Minibinder variants against Escherichia coli YbeM

The target was the putative protein YbeM from Escherichia coli, or possibly one domain of it.

Target sequence: MMTTILTIHVPSTPGRAWNMLVALQAGNIVARYAKLHLYDAFAIQESRRVDAGNEIAPLLEVEGMKVGLMTCYDLRFPELALAQALQGAEILVLPAAWVRGPLKEHHWSTLLAARALDTTCYMVAAGECGNKNIGQSRIIDPFGVTIAAASEMPALIMAEVTPERVRQVRAQLPVLNNRRFAPPQLL

Starting minibinder, 69 residues: VIIQIELDEDSDDPDAIRIRVHSYDPDEDPEDDPDIDYAEIKRALQPLIEEYGGEGDFREWLNAARRSV

Predicted complex (target, then binder):
């Protein structure tokens, strides 16, 4: 069974929308996530037309692995990835339109690897291409190693992902068990 | 962009999954990707199309919904 993940804007009130991640299986929506952290930075104000989400989406189970849902600017907020990892996520997915700007490719690369390492999850980042966005989709394993990557150009990338790799990494690097702070809570 | 997740039936590991990431220019229509079942996507999104989209072409609706506001 194929699971398909993409983002769409869903109308909320007149002139406004949620930035909604949807997961699809067998002709049905099986998960929804309204983006929690709206991109209000670098002279852009997403909150002008988009409503913020109000909950961390439940994990999506796909073929026995647990998938945490994230969107674009959420990458800059380590609490969302950590909260989902503490709920049992093994894979984090991040569709994004990561807008070009100073050092933005460096931020993308640094944060993606950090989130994979901080949570010992696979990180699956899908980057929109074109004149305004950096592309650079990549799949990173729980040890922070890039196992598939695209350039700034349109591409298909793929990788094999296994629960065994997650278990092996977590046996060596049990950061989720060694924590000294309470789990994050959404305001 | 589109992320696809499925069982990796070609793997020696019975628990392995395959992840595909499709990235493209939002101003271009990725109409000939054989790995994307747009009929299934349309079927899944039909309640949203009926509530918010009217009776236009599905690919046009989808491309508009995926763009930033």
């Amino acid at each position: 069974m194929m699971t398909t993940i993409l983002t769409i804007h869903v109308p909320s009130t007149p002139g406004r929308a949620w930035n909604m991640l949807v997961a699809l299986q067998a002709g049905n929506i099986v998960a929804r996530y309204a983006k929690l952290h709206l991109y209000d930075a670098f002279a852009i104000q997403e909150s002008r037309r988009v409503d913020a989400g109000n909950e961390i989406a439940p994990l999506l189970e796909v073929e026995g692995m647990k998938v945490g849902l994230m969107t674009c600017y959420d990458l800059r907020f380590p609490e969302l990835a950590l909260a989902q990892a503490l709920q049992g996520a093994e894979i984090l997915v991040l569709p994004a339109a990561w807008v070009r700007g100073p050092l933005k490719e460096h931020h993308w690369s640094t944060l993606l690897a950090a989130r994979a390492l901080d949570t010992t999850c696979y990180m699956v980042a899908a980057g929109e291409c074109g004149n305004k966005n950096i592309g650079q989709s990549r799949i990173i394993d729980p040890f922070g190693v890039t196992i598939a990557a695209a350039s700034e150009m349109p591409a298909l990338i793929m990788a094999e992902v296994t629960p065994e790799r997650v278990r092996q990494v977590r046996a060596q690097l049990p950061v989720l068990n060694n924590r000294r702070f309470a789990p994050p809570q959404l305001l | 962009v589109i992320i696809q997740i499925e069982l990796d039936e070609d793997s020696d590991d019975p628990d392995a999954i395959r992840i595909r990431v499709h990235s493209y220019d939002p101003d271009e229509d990725p109409e000939d990707d054989p790995d994307i079942d747009y009929a299934e996507i349309k079927r899944a999104l039909q309640p949203l199309i009926e509530e918010y989209g009217g009776e236009g072409d599905f690919r046009e609706w989808l491309n508009a919904a995926r763009r930033s506001v």

The site consisted mostly of nonpolar strands, bordered by loops and several glutamates. In the starting model, the binder's first strand paired with target T3 and I5, and its second ran along target A155 to V161. Its two helices covered target L6 to P11 and L24 to I29. All structures were computed, and every verdict on binding came from a prediction, not a measurement. Each mutant was compared with its parent, the best design at that point.

The first mutant combined I5L, A65S and S68D. Binder I5, in the first strand, touched target V62; A65, in the second helix, met target I8 and H9; and the loop residue S68 grazed that same histidine. Predicted affinity was probably lower. The leucine shifted toward target I5, while the serine traded the hydrogen bonds with target H9 for one with the T7 backbone. Altered seating of the helix may have been the cost, although the aspartate made its own bond to target H9.

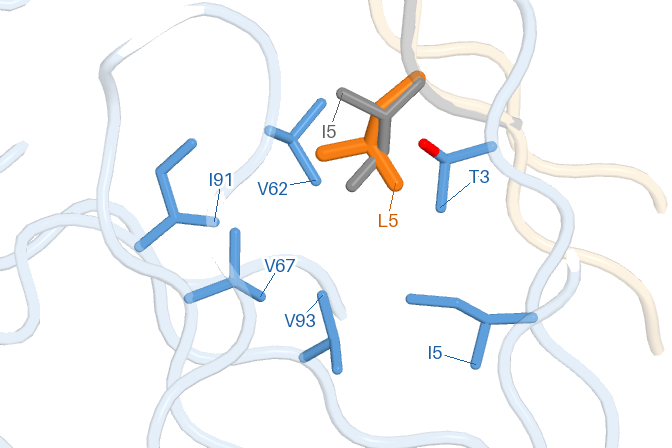
Binder I5L near target T3, I5 and V62, with the old side chain gray, the new one orange and target residues blue. Dashes in these pictures mark polar contacts in a single prediction; only those that persist from model to model count as bonds in the text.

Next came I19V, Y52A and V69N. Second-strand I19 sat among target I91, V124, I139 and V161, first-helix Y52 covered target V10 and P11, and terminal V69 touched target H9 and R49. The mutant scored level with the parent, which was kept. The smaller residues at 19 and 52 lost target I91 and V10, and the asparagine moved to target K35, Y39 and V99. The lost packing was presumably either minor or offset.

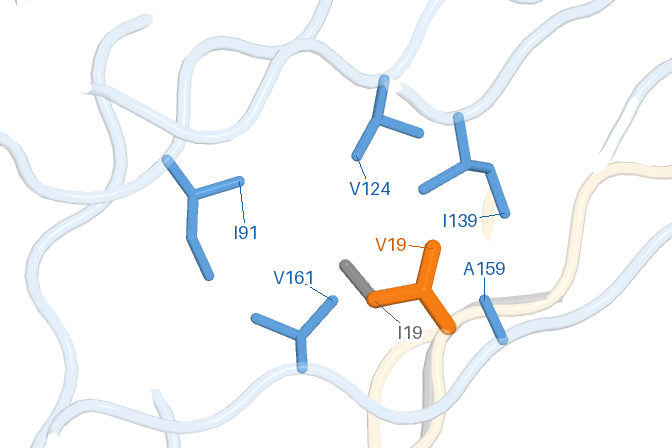
Binder I19V among target I91, V124, I139 and V161.

S11N changed a binder loop residue that hydrogen-bonded to target E160. It was predicted to be harmless but was not carried forward. Asparagine kept the bond, suggesting that either small polar side chain could serve.

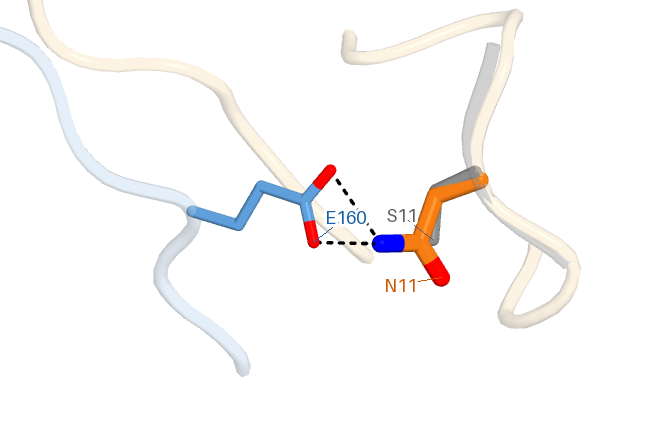
Binder S11N beside target E160.

I3W, Y24E and A65W were made together. First-strand I3 paired with target I5 and nestled against V93, V124 and A126. Binder Y24, in a loop, shared a backbone bond with target C129, and binder A65 lay on target I8. The mutant scored far below the parent. The glutamate kept its backbone bond, but the tryptophans lost those to target I5 and H9 and settled near target P95 and P11. The large rings probably could not fit where the two backbones came close.

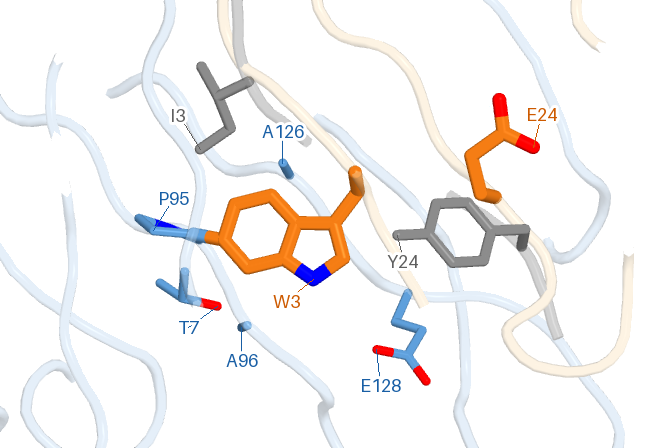
Binder I3W and Y24E with target T7, P95, A126 and E128, the old binder overlaid on the new pose.

Another mutant carried I3L, R20I and L45W. Binder I3 faced the nonpolar patch around target V124, second-strand R20 lay across target L156 and M158, and first-helix L45 touched target I29. This combination underperformed in silico. The leucine preserved strand pairing, the isoleucine lost target M158, and the tryptophan added target I8, V10 and V22. With so much packing retained or added, the contacts did not clearly explain the decline.

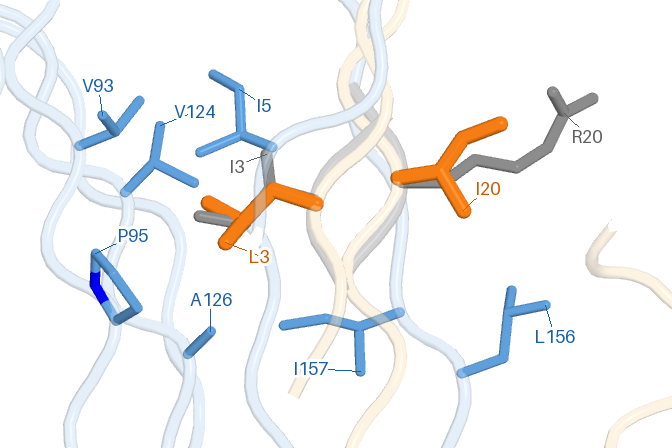
Binder I3L and R20I with target I5, V93, V124, A126 and L156.

I5L was then tested alone, replacing the isoleucine that paired with target T3 and touched V62. Predicted affinity was essentially unchanged, and the parent stayed. Leucine kept the pairing and leaned toward target I5, while binder I17 picked up target V62. This even exchange pointed to A65S or S68D as the likelier source of the first mutant's apparent loss.

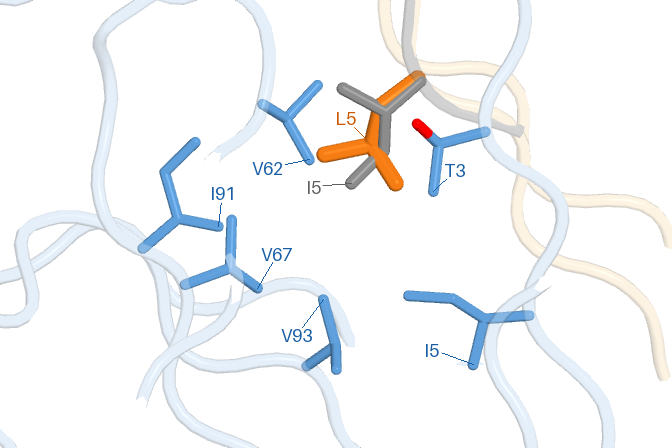
Binder I5L among target T3, I5, V62, I91 and V93.

A16K replaced a loop alanine resting against target E160. The mutant scored about the same as the parent and was not adopted. Lysine formed a salt bridge with that glutamate and reached target T162, but binder S11 lost its hydrogen bond to the same acid. One polar interaction may simply have replaced another.

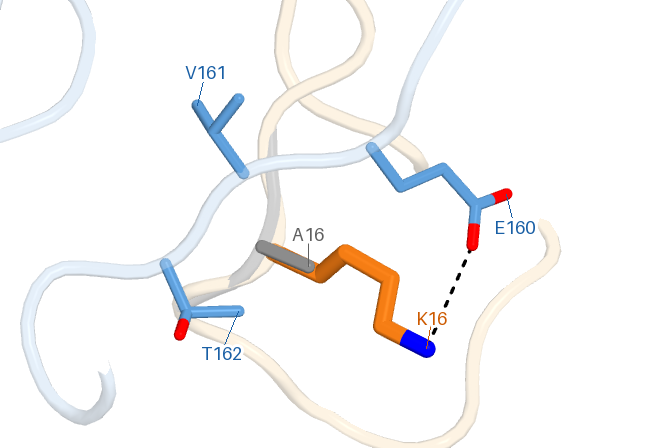
Binder A16K beside target E160, V161 and T162.

V1F altered the binder's first residue, which touched target P95, A126, G127 and E128. The mutant scored slightly above the parent and took its place. Phenylalanine gave up target G127 but reached T7 and A96, while binder I3 lost target V93. The ring may have filled this partly nonpolar region a little more fully.

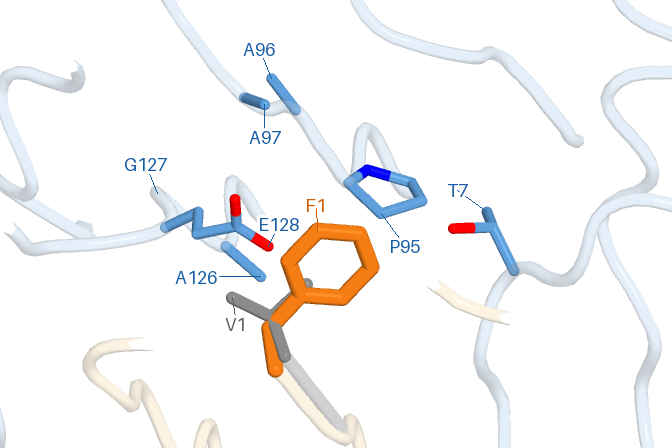
Binder V1F among target T7, P95, A96, A126 and E128.

Q4E, I19V and A65K were added to the F1 parent. First-strand Q4 touched target M2, binder I19 occupied the cluster containing target I91, and binder A65 met target I8 and H9. The set was predicted to be harmful. Glutamate and lysine retained their predecessors' contacts, valine again fell short of target I91, and binder E40 let go of target A26. Since I19V had appeared in a neutral mutant, the new charges beside nonpolar target residues were plausible causes, though neither was isolated.

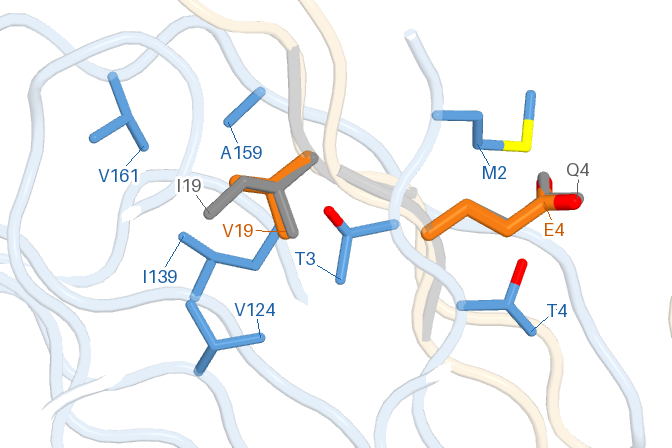
Binder I19V and Q4E with target M2, V124, I139 and V161.

The next mutant joined I5L, L7P and A65S. In the binder's first strand, I5 and L7 touched target V62 and E63 respectively, while helical A65 sat against target I8. Predicted affinity was lower. All three positions kept those partners, and the serine added a hydrogen bond to the target H9 backbone. Proline lacks an amide hydrogen and often strains a strand, but the contacts did not separate that possibility from an effect of the serine.

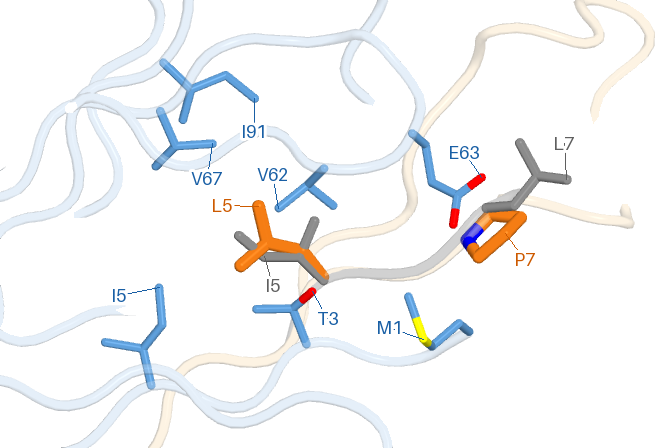
Binder I5L and L7P near target T3, I5, V62 and E63.

D8S, Y24R and A65G followed. The binder's loop residue D8 lay near the like charge of target E160, its Y24 bonded to the target C129 backbone, and its A65 contacted target I8 and H9. The mutant scored below the parent. Serine replaced the charge clash with a hydrogen bond and arginine kept the backbone link, but glycine made only faint contact. Its missing methyl group and poor helix propensity could have outweighed any electrostatic relief.

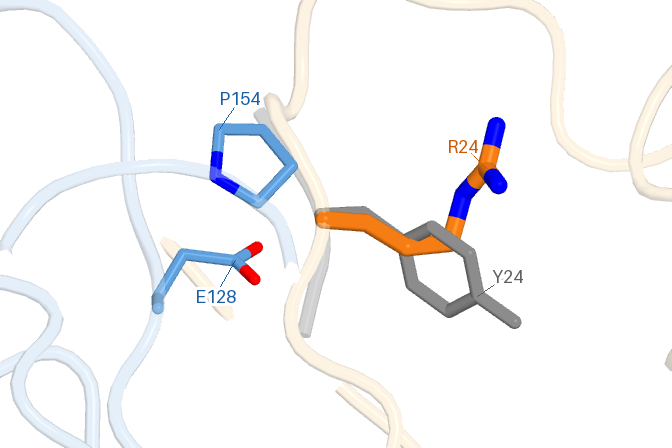
Binder Y24R near target E128 and P154.

L62Y changed a second-helix leucine that only brushed target L6 and I8. This mutant outperformed the parent in silico and became the new one, carrying both F1 and Y62. Tyrosine settled against both target side chains, and binder F1 gained contact with target L6 and a backbone hydrogen bond to E128. The longer aromatic side chain probably closed a gap between the helix and the target strand.

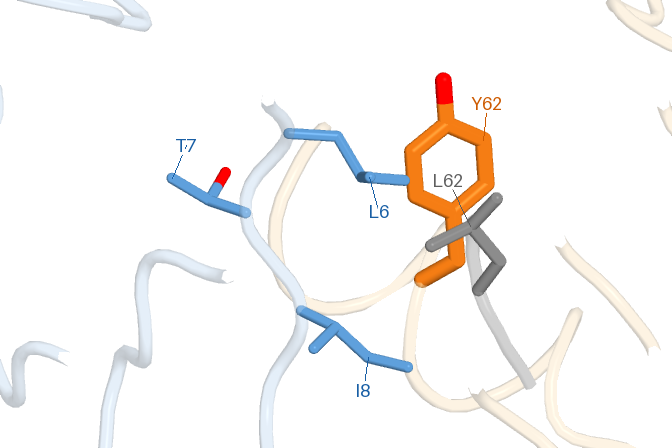
Binder L62Y against target L6, T7 and I8, the old binder overlaid on the new pose.

D15M replaced a loop aspartate lying against target P163. Predicted affinity hardly moved, so the parent was retained. Methionine touched the same proline and found no further partner, suggesting that this peripheral position gained little from a nonpolar side chain.

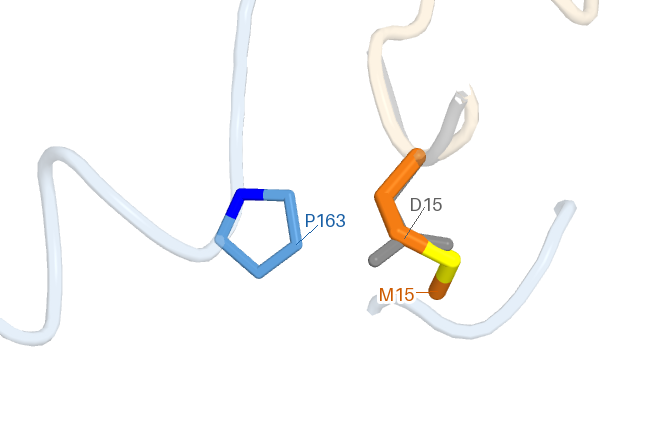
Binder D15M beside target P163.

V21A shortened a second-strand residue that contacted target A126, I139 and I157. It was predicted to be harmless, and the parent again stayed. Alanine lost target I139 but kept the other two contacts and the backbone bond to I157. Strand pairing may have mattered more here than side-chain volume.

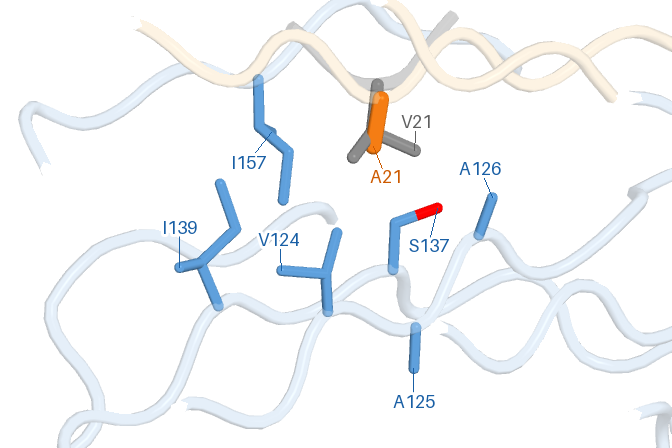
Binder V21A among target A126, I139 and I157.

F1V, Y52E and W61Y changed three aromatic residues. Binder F1 lay among target L6, T7, P95 and A96; binder Y52 covered target V10, P11 and W18 and bonded to R32; and second-helix W61 spanned target I8 to P11. The mutant scored on a par with the parent and was set aside. Valine returned to the patch around target G127, glutamate lost target W18 and R32, and tyrosine lost target I8 and V10. The surviving contacts with target P11 and the H9 backbone may have been enough to hold the helices.

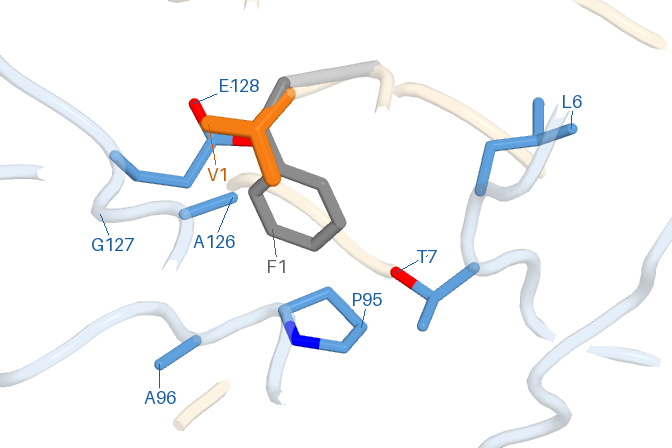
Binder F1V near target L6, T7, P95, A96 and G127.

Q4Y, L7R and A65L were tried together. The original residues touched target M2, target E63, and target I8 and H9, respectively. Predicted affinity was far lower, even though tyrosine added target T4 and arginine formed a salt bridge with target E63. The leucine at 65 left target H9 for L6, and the binder's second strand lost side-chain contacts with target L156 and V161. Extra bulk under the helix may have displaced the binder, but the strand substitutions could also have contributed.

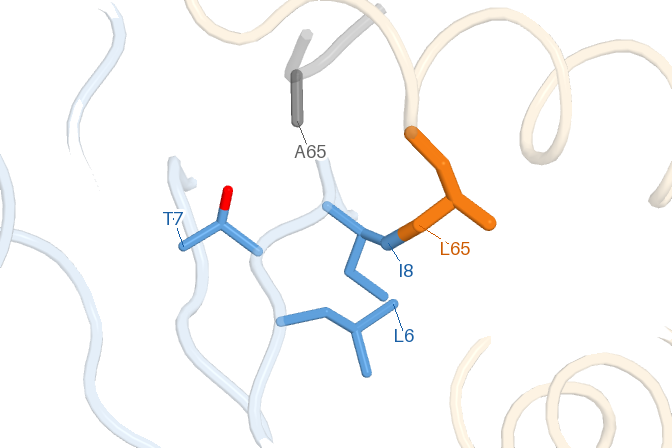
Binder A65L beside target L6, T7 and I8, the old binder overlaid on the new pose.

F1V was also combined with I5L and D25A. Binder F1 occupied the region around target T7 and P95, binder I5 touched target V62, and the loop residue D25 skimmed target E128 to G130 and P154. The set was predicted to be slightly helpful and was kept. Valine retained the backbone bond to target E128, leucine turned toward target I5, and alanine only grazed target P154. Removing an acid near target E128 might have eased repulsion, but D25A was never tested alone.

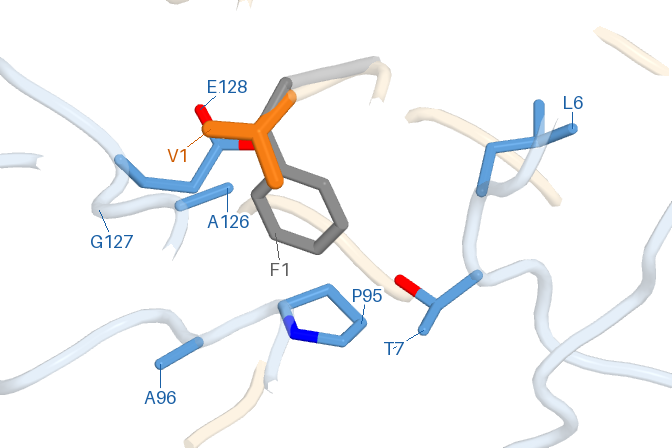
Binder F1V among target T7, P95, A126, G127 and E128.

That mutant was the best design overall and scored far above the start, with a confidently predicted interface. It carried I5L, D25A and L62Y, with position 1 back at valine.

Final sequence: VIIQLELDEDSDDPDAIRIRVHSYAPDEDPEDDPDIDYAEIKRALQPLIEEYGGEGDFREWYNAARRSV

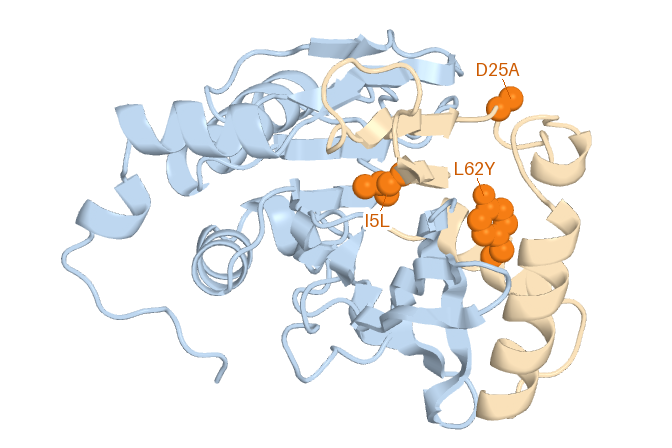
The final complex, with the target pale blue, the binder pale orange and side chains that differ from the start as orange spheres.

Overall, the predictions favored a binder that paired its strands with the target backbone at T3 and I5 and along A155 to V161, with aliphatic side chains at binder positions 3, 5, 17, 19 and 21. Position 5 accepted isoleucine or leucine, and position 21 valine or alanine. The clearest single gain came from tyrosine at binder position 62, against target L6 and I8. Binder position 1 suited valine or phenylalanine, while single loop substitutions at 11, 15 and 16 made little difference, even when they added a salt bridge.

The predictions also favored keeping alanine at binder position 65, close against target I8 and H9. Every mutant that changed it scored below its parent, one with some doubt, although all carried other substitutions. With the same caveat, they favored retaining binder I3 and L7, and avoiding proline in the first strand and, above all, added bulk at positions 3 and 65.